Student: The target is an antirestriction protein from Xenorhabdus, with this sequence: MPNNELIMLDSLALSVVFPDKTPLERLFLGFLLANTASTLCSDYQPEQWTSRQVSELLTYMVPTRAETYSVYLPVTQLTVTLSADAFGLAVTAIVSARIAVPDTQNEEQLS

The starting binder is an antibody Fv: VH: QVQLVQSGAEVKKPGASVKVSCKASGYTFLDYNMHWVRQAPGQGLEWMGYIFPFNGRTSYHQNFKDRVTMTRDTSISTAYMELSRLRSDDTAVYYCARGLFFNFPNSALAIWGQGTTVTVSS VL: DIVMSQSPSSLSASVGDRVTITCKSSQSVLSPQLGASFLAWYQQKPGKSPKLLIYWADKLQSGVPDRFSGSGSGTDFTLTISSLQPEDFATYYCQQSLYQPTFGQGTKLEIK

The two are predicted to dock like this:
């Protein structure tokens, strides 16, 4: 079943975490973050996320609904309990690493 | 190089099953939805479904959902499509195609396999 | 299913011509959340697999020559080739992916 309604994270938090992205790119990244959260946490429901900044170089999204989340780790095939902070960092890191990789995703990678 | 390499041509009789493989290389296999699309001779393109290799989740078109099974083997970066109870109108070229964006099922199809011809004849 | 209707079904053109192909969807393929239409264009040559040209109606895929462009929103979309080259003779398909993907019936572009 294709996704007919894509769930978005809070646009203000997205602007803090991805300040160099256009508004359209941030909306798209919000969908990727929500999709990744749903992929890792099978009972995930749409929710508000906030930003957390540890330094000028480390800013990430953090979910706000629960203190902990049950998270599937595909490499080990284990489900573990993570804090909201750790889950948010993991989701942000996964998406950020993927938007910087191969030439089929955006024009910057062609040059 | 990013590429998808499919298994070779198949000739089947009506009522049989066929399983086509699609081996991915040059990218992280887990990260992108793998779609299957077929094309009957002289005809257009028909979407059959996708699998997300990360967790094995599938979504099938209604026309195929009772006859198609999509699976993957993450240890060898390979997706599979099996179509059962074949009919003569299942004669087609079957393509695997990778979505453009990480974990985004609504992506356009950026990378295509070379196609696998399946002929169903009595 | 969302029906994608292409026009014309076929056309003949000469090298250097400007060519337009249209695609209409039976309902809107605009994502209100993204403000983007989930409409792609593909080129297919005989015996070959399709090649993605355009995504989100007007975004040029990497490695595709800039003589290809897409336009439109919602239900009405156009693929334009600004100056036809010998390698552009092929069949072109539009595709929506807002819902379960469906393709147009194709437009065959032949050399005159």
């Amino acid at each position: 079943m294709p996704n007919n309604e894509l769930i978005m994270l809070d646009s203000l938090a997205l602007s803090v975490v991805f300040p160099d992205k256009t508004p359209l790119e941030r909306l798209f990244l919000g969908f990727l973050l929500a999709n990744t959260a749903s992929t890792l946490c099978s009972d995930y429901q749409p929710e508000q996320w906030t930003s957390r900044q540890v330094s000028e170089l480390l800013t990430y999204m953090v979910p706000t609904r629960a203190e902990t989340y049950s998270v599937y780790l595909p490499v080990t095939q284990l489900t573990v309990t993570l804090s909201a902070d750790a889950f948010g960092l993991a989701v942000t890191a996964i998406v950020s690493a993927r938007i910087a990789v191969p030439d089929t995703q955006n024009e910057e990678q062609l040059s | 190089q990013v590429q998808l390499v499919q298994s070779g041509a198949e000739v089947k009789k009506p009522g049989a099953s066929v399983k086509v493989s699609c081996k991915a290389s040059g990218y992280t296999f887990l990260d992108y939805n793998m779609h299957w699309v077929r094309q009957a001779p002289g005809q257009g393109l028909e979407w059959m479904g996708y699998i997300f290799p990360f967790n094995g989740r599938t979504s099938y078109h209604q026309n195929f959902k009772d006859r198609v099974t999509m699976t993957r083997d993450t240890s060898i970066s390979t997706a599979y499509m099996e179509l059962s109870r074949l009919r003569s109108d299942d004669t087609a070229v079957y393509y695997c195609a990778r979505g453009l964006f990480f974990n985004f099922p609504n992506s356009a199809l950026a990378i295509w396999g070379q196609g696998t011809t399946v002929t169903v004849s009595s | 299913d969302i029906v994608m209707s292409q026009s014309p079904s076929s056309l003949s053109a000469s090298v250097g011509d400007r060519v337009t192909i249209t695609c209409k969807s039976s309902q809107s393929v605009l994502s209100p959340q993204l403000g983007a239409s989930f409409l792609a264009w593909y080129q297919q040559k005989p015996g070959k697999s399709p090649k993605l040209l355009i995504y989100w109606a007007d975004k040029l895929q990497s490695g595709v020559p800039d003589r290809f462009s897409g336009s439109g929103s919602g239900t009405d979309f156009t693929l334009t080739i600004s100056s036809l080259q010998p390698e552009d003779f092929a069949t072109y398909y539009c595709q929506q992916s807002l819902y379960q993907p469906t393709f147009g019936q194709g437009t065959k572009l032949e050399i005159k």

What is the site like?

Tutor: It is mostly helical, with hydrophobic L27, F28, F31, L32, L40 and I94, polar N35, T36 and T39, and charged R98. Y72 lies on a strand, while P74 and the N-terminal residues lie in loops. Target residues carry no prefix, H: and L: mark the binder's heavy and light chains, and numbering runs sequentially along each chain. All the structures and outcomes we discuss are computed, and none is measured.

Student: Let's call the best design so far the template. What does H:F54N do to it?

Tutor: That mutant underperforms badly in silico. In CDR-H2, H:F54 rests against T39, L40 and P74, and with asparagine there is no reliable pose. A small polar amide is probably a poor cover for this largely nonpolar patch.

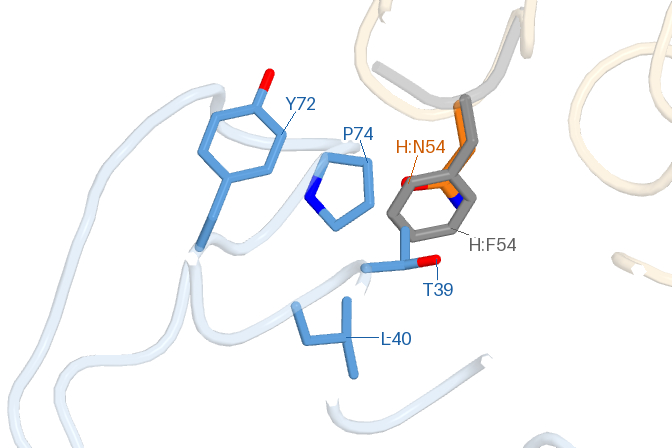
H:F54N is shown near T39, L40, Y72 and P74, with the old side chain gray, the new one orange and target residues blue. In every panel, a dashed line is a polar contact in that particular model; some don't hold up in repeat predictions, and the text doesn't count them.

Student: What about L:Y99S, in CDR-L3?

Tutor: It is predicted to stabilize the complex and becomes the template. The tyrosine has no consistent target contact, whereas serine grazes M1 and N4, and the pose shifts. Such faint contacts explain little, but removing the ring may let the antibody settle differently.

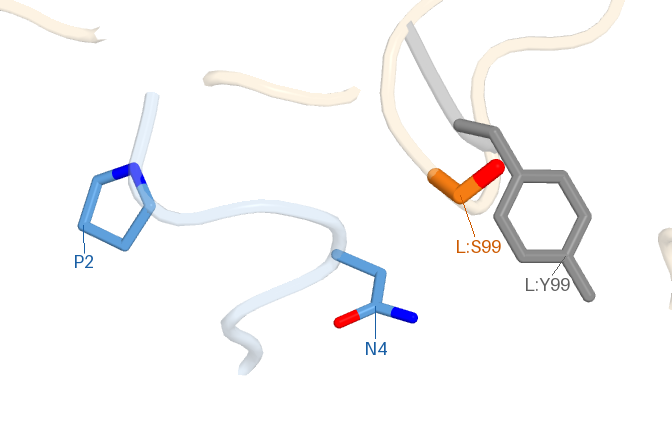
L:Y99S appears beside target residues P2 and N4.

Student: And H:F101G, in CDR-H3?

Tutor: The prediction is strong destabilization. H:F101 lies against F28, and the glycine mutant cannot be placed with confidence. Glycine removes an aromatic contact and adds backbone flexibility, and either could be responsible.

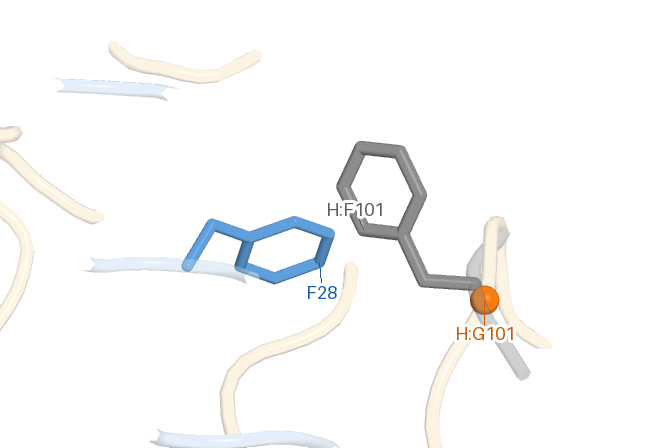
H:F101G is overlaid on the template's pose, next to F28.

Student: How does H:F104R fare in the same loop?

Tutor: In silico, it underperforms by a wide margin. H:F104 sits among L6, F28 and F31, while arginine yields no dependable pose. Burying a charge among those hydrophobic side chains is likely to be costly.

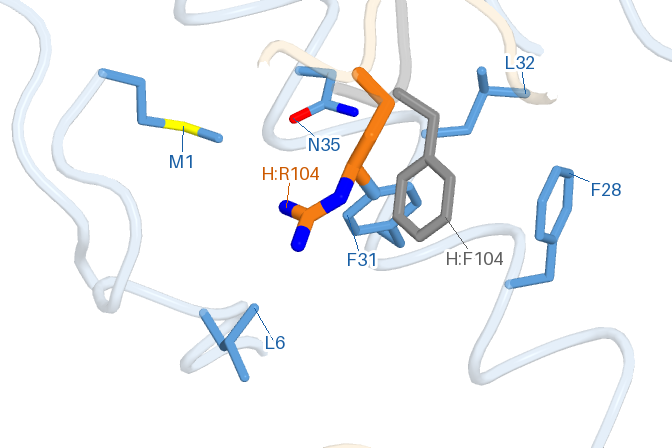
H:F104R is drawn with L6, F28, F31, L32 and N35.

Student: What if the replacement is H:F104W?

Tutor: This also underperforms in silico, though less severely. Tryptophan keeps F28 and F31 but touches L32 instead of L6. The pose moves, H:N103 gains a hydrogen bond to T36, and L:L34 loses contact with F28. The larger ring seems to fit only by rearranging the interface.

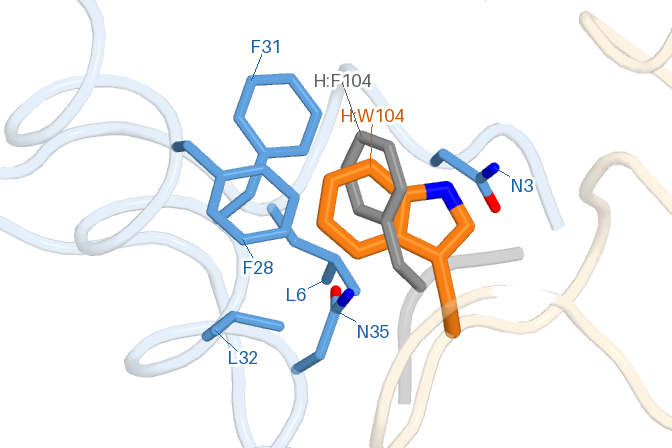
H:F104W is seen among L6, F28, F31 and L32.

Student: What happens next door with H:N103Q?

Tutor: It is predicted to destabilize the complex greatly. H:N103 nestles against N35, forms hydrogen bonds with it involving each residue's backbone, and also hydrogen-bonds to T39. Glutamine gives no trustworthy pose. It offers the same amide, so the extra methylene probably puts that group out of register.

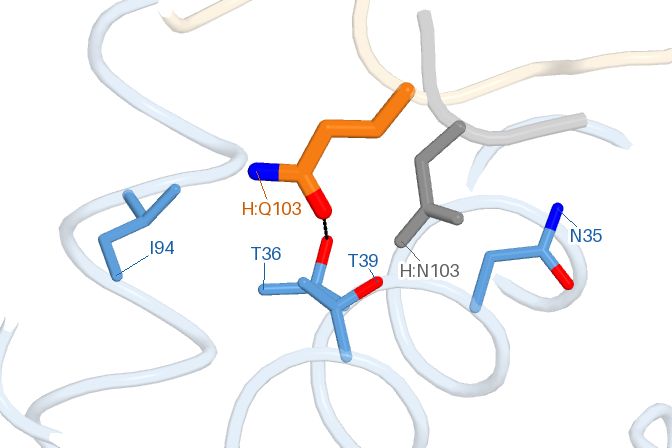
H:N103Q is shown with N35, T36, T39 and I94.

Student: And H:F102G?

Tutor: That mutant heavily underperforms in silico. This CDR-H3 ring leans on I94 and R98, and without it the binding pose is uncertain. As at H:101, lost packing and a looser loop are both plausible causes.

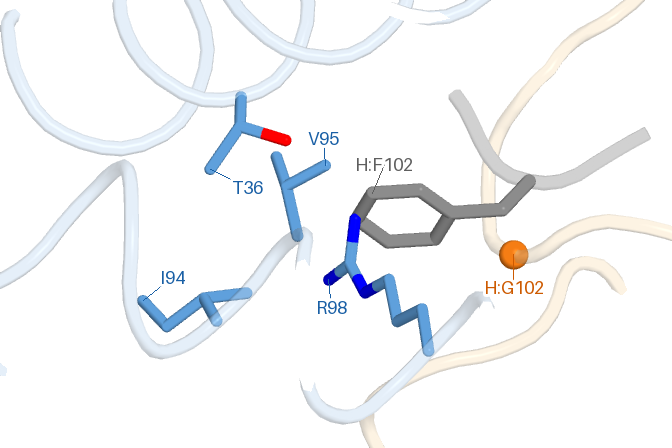
H:F102G appears alongside T36, I94, V95 and R98.

Student: Back at H:103, what does H:N103T do?

Tutor: Severe destabilization is predicted. No convincing pose remains to support the bonds with N35 and T39. Threonine is polar, but it branches early and lacks the amide. Together with glutamine, it suggests that this position needs asparagine's particular reach and geometry.

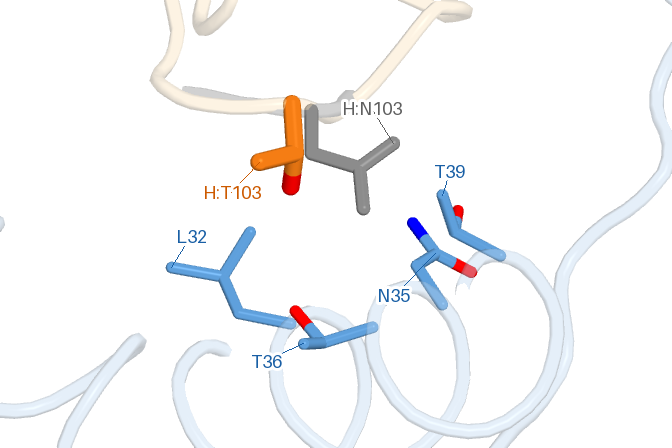
H:N103T is superimposed on the template's pose near L32, N35, T36 and T39.

Student: How about H:S59M, in CDR-H2?

Tutor: It performs about the same in silico, so the template keeps serine. Serine only brushes M1, while methionine settles against it, and L:Q33 gains a hydrogen bond to the backbone of N4. Contacts with a possibly mobile chain end may be worth little.

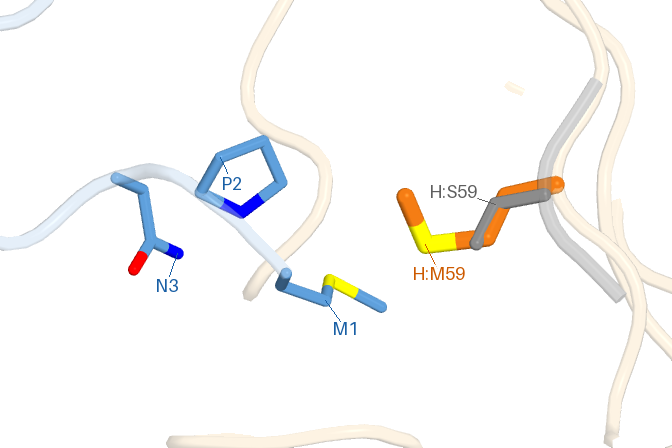
H:S59M is drawn beside M1, P2 and N3.

Student: What does H:F52N do in that loop?

Tutor: It outperforms the template in silico and is carried forward. Phenylalanine simply rests on T39, whereas asparagine hydrogen-bonds to it. In addition, H:N55 gains a hydrogen bond to the backbone of T39, and H:L30 reaches P74. A smaller polar residue may both satisfy the threonine's hydroxyl and let its neighbors approach.

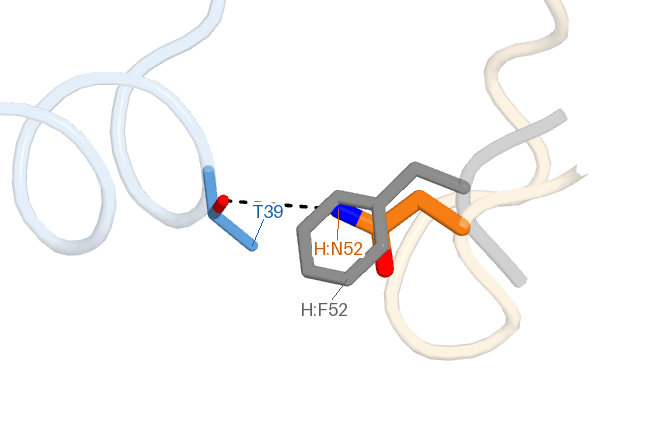
H:F52N is shown next to target residue T39.

Student: And L:S31H, in CDR-L1?

Tutor: This replacement is predicted to stabilize the complex, and it joins the template. Serine makes no lasting contact, but histidine reaches F31. Its ring plausibly extends the light chain's coverage of the aromatic patch.

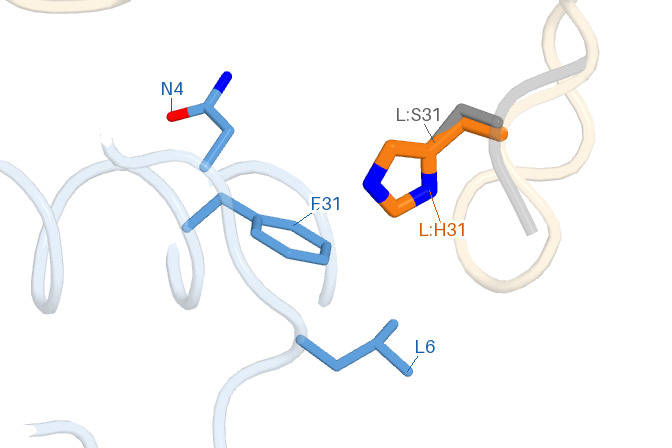
L:S31H appears with N4, L6 and F31.

Student: Returning to H:54, what about H:F54L?

Tutor: The computed result is roughly a tie, and phenylalanine stays. Both side chains contact T39, L40, Y72 and P74. Compared with asparagine, tried on an earlier template, this suggests that hydrophobic bulk matters here more than aromaticity.

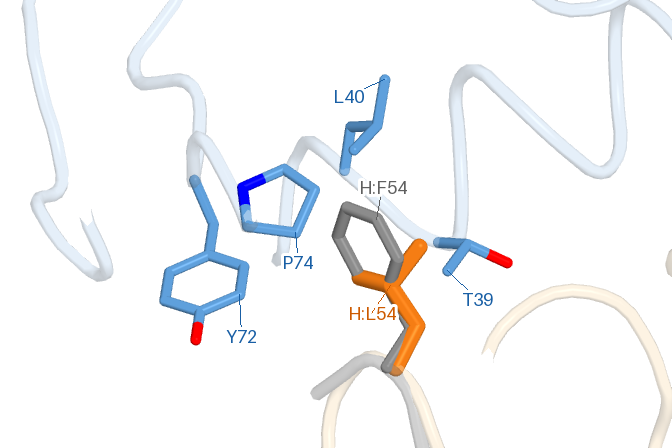
H:F54L is seen with T39, L40, Y72 and P74.

Student: How does the neighboring H:N55H turn out?

Tutor: It underperforms in silico. Asparagine's hydrogen bond to the backbone of T39 gives way to simple contact between the histidine and that residue. The packing apparently does not repay the loss of a well-aligned polar interaction.

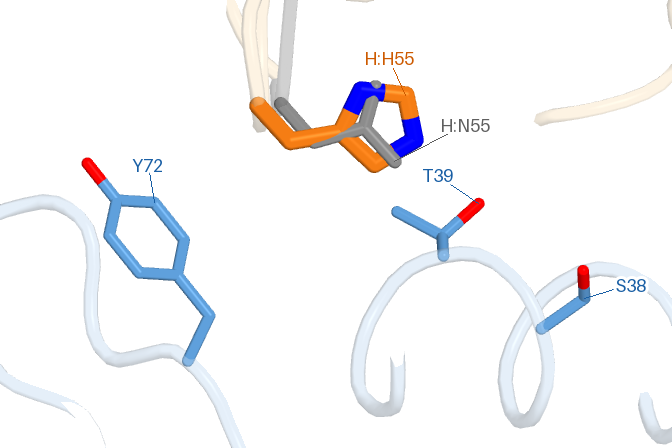
H:N55H is drawn near S38, T39 and Y72.

Student: What about H:L30D, in CDR-H1?

Tutor: Destabilization is predicted. Leucine lies against P74, while aspartate finds no regular partner, and the pose changes. A short, charged side chain is presumably a poor match for proline's nonpolar ring.

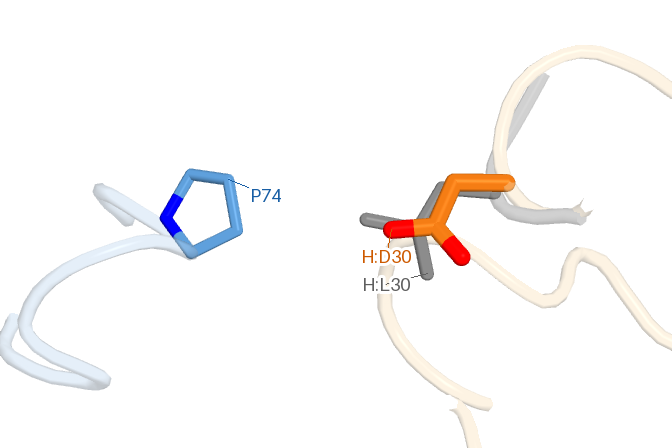
H:L30D is shown beside target residue P74.

Student: And L:L34Y, in CDR-L1?

Tutor: In silico, the mutant underperforms the template. Tyrosine touches L27, F28 and F31 just as leucine does, and H:V2 picks up a contact with Q105. The contacts don't explain the result, though the larger, more polar side chain may fit less comfortably.

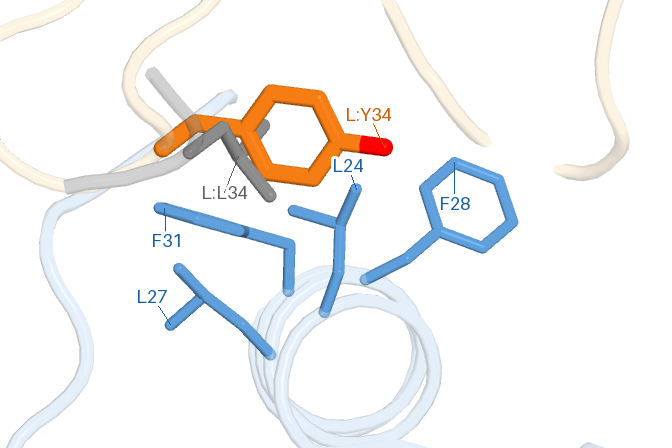
L:L34Y appears among L24, L27, F28 and F31.

Student: What does L:W56L do in CDR-L2?

Tutor: It is predicted to destabilize the complex sharply. Tryptophan presses against F28, but leucine holds no persistent target contact. H:V2 again meets Q105, without making up the difference. Hydrophobicity alone seems insufficient when the side chain cannot span the gap.

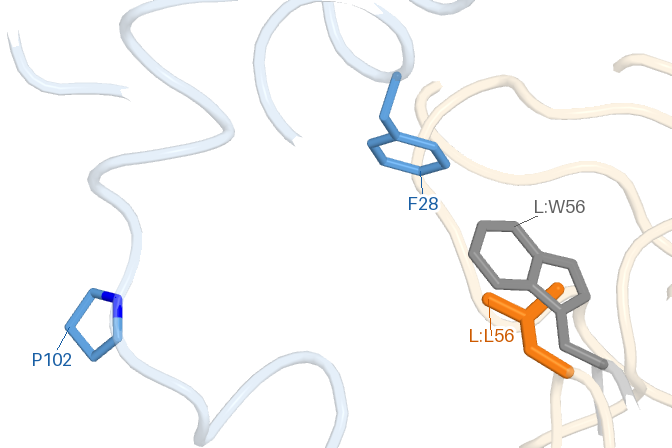
L:W56L is drawn with F28 and P102.

Student: How does H:F104Y compare?

Tutor: It underperforms in silico. In this template H:F104 contacts F28 and L32; tyrosine keeps both and adds N3, and the contact between H:V2 and Q105 recurs. The hydroxyl may be costly to bury. With arginine and tryptophan, this points to a space suited to a nonpolar ring of phenylalanine's size.

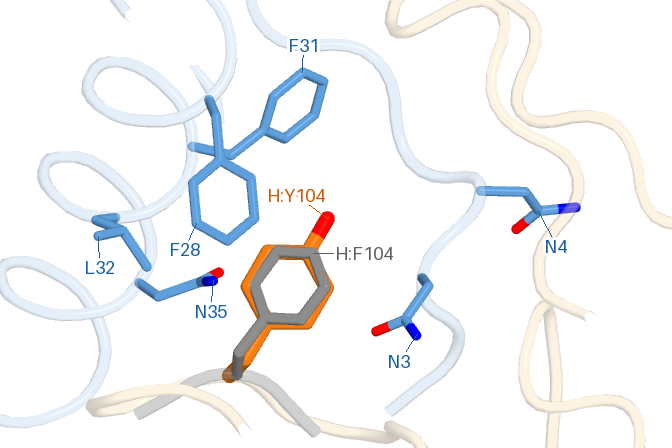
H:F104Y is shown near N3, F28, F31, L32 and N35.

Student: Which design comes out best overall?

Tutor: The one carrying L:Y99S, H:F52N and L:S31H. It far outperforms the start in silico, and its interface is predicted with confidence. Its sequence is: VH: QVQLVQSGAEVKKPGASVKVSCKASGYTFLDYNMHWVRQAPGQGLEWMGYINPFNGRTSYHQNFKDRVTMTRDTSISTAYMELSRLRSDDTAVYYCARGLFFNFPNSALAIWGQGTTVTVSS VL: DIVMSQSPSSLSASVGDRVTITCKSSQSVLHPQLGASFLAWYQQKPGKSPKLLIYWADKLQSGVPDRFSGSGSGTDFTLTISSLQPEDFATYYCQQSLSQPTFGQGTKLEIK

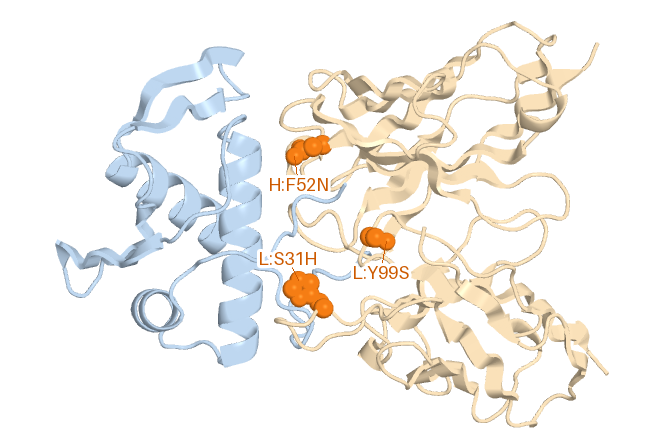
The whole final complex is shown with the target pale blue, the binder pale orange and side chains that differ from the start as orange spheres.

Student: So what does this target want from a binder?

Tutor: The predictions favor a CDR-H3 with phenylalanines around a precisely placed asparagine. H:F101 meets F28, H:F102 meets I94 and R98, and H:F104 meets F28 and L32, while H:N103 hydrogen-bonds to N35, T36 and T39. The light chain completes the hydrophobic cover with a histidine ring at L:31, leucine at L:34 and the long reach of tryptophan at L:56. At L:99, serine is preferred to tyrosine.

Around T39, they favor small hydrogen-bonding residues, H:N52 and H:N55. Toward P74 they favor nonpolar ones: leucine at H:30, and phenylalanine or leucine at H:54. H:D31 keeps a salt bridge with R98, although no mutant tests its value.

They argue against glycine in place of the CDR-H3 rings, charged or small polar residues on the nonpolar patches, larger side chains at H:104 or L:34, and even similar polar substitutes for H:N103. An added contact alone does not ensure better predicted binding; the side chain's size and chemistry have to suit the surface it meets.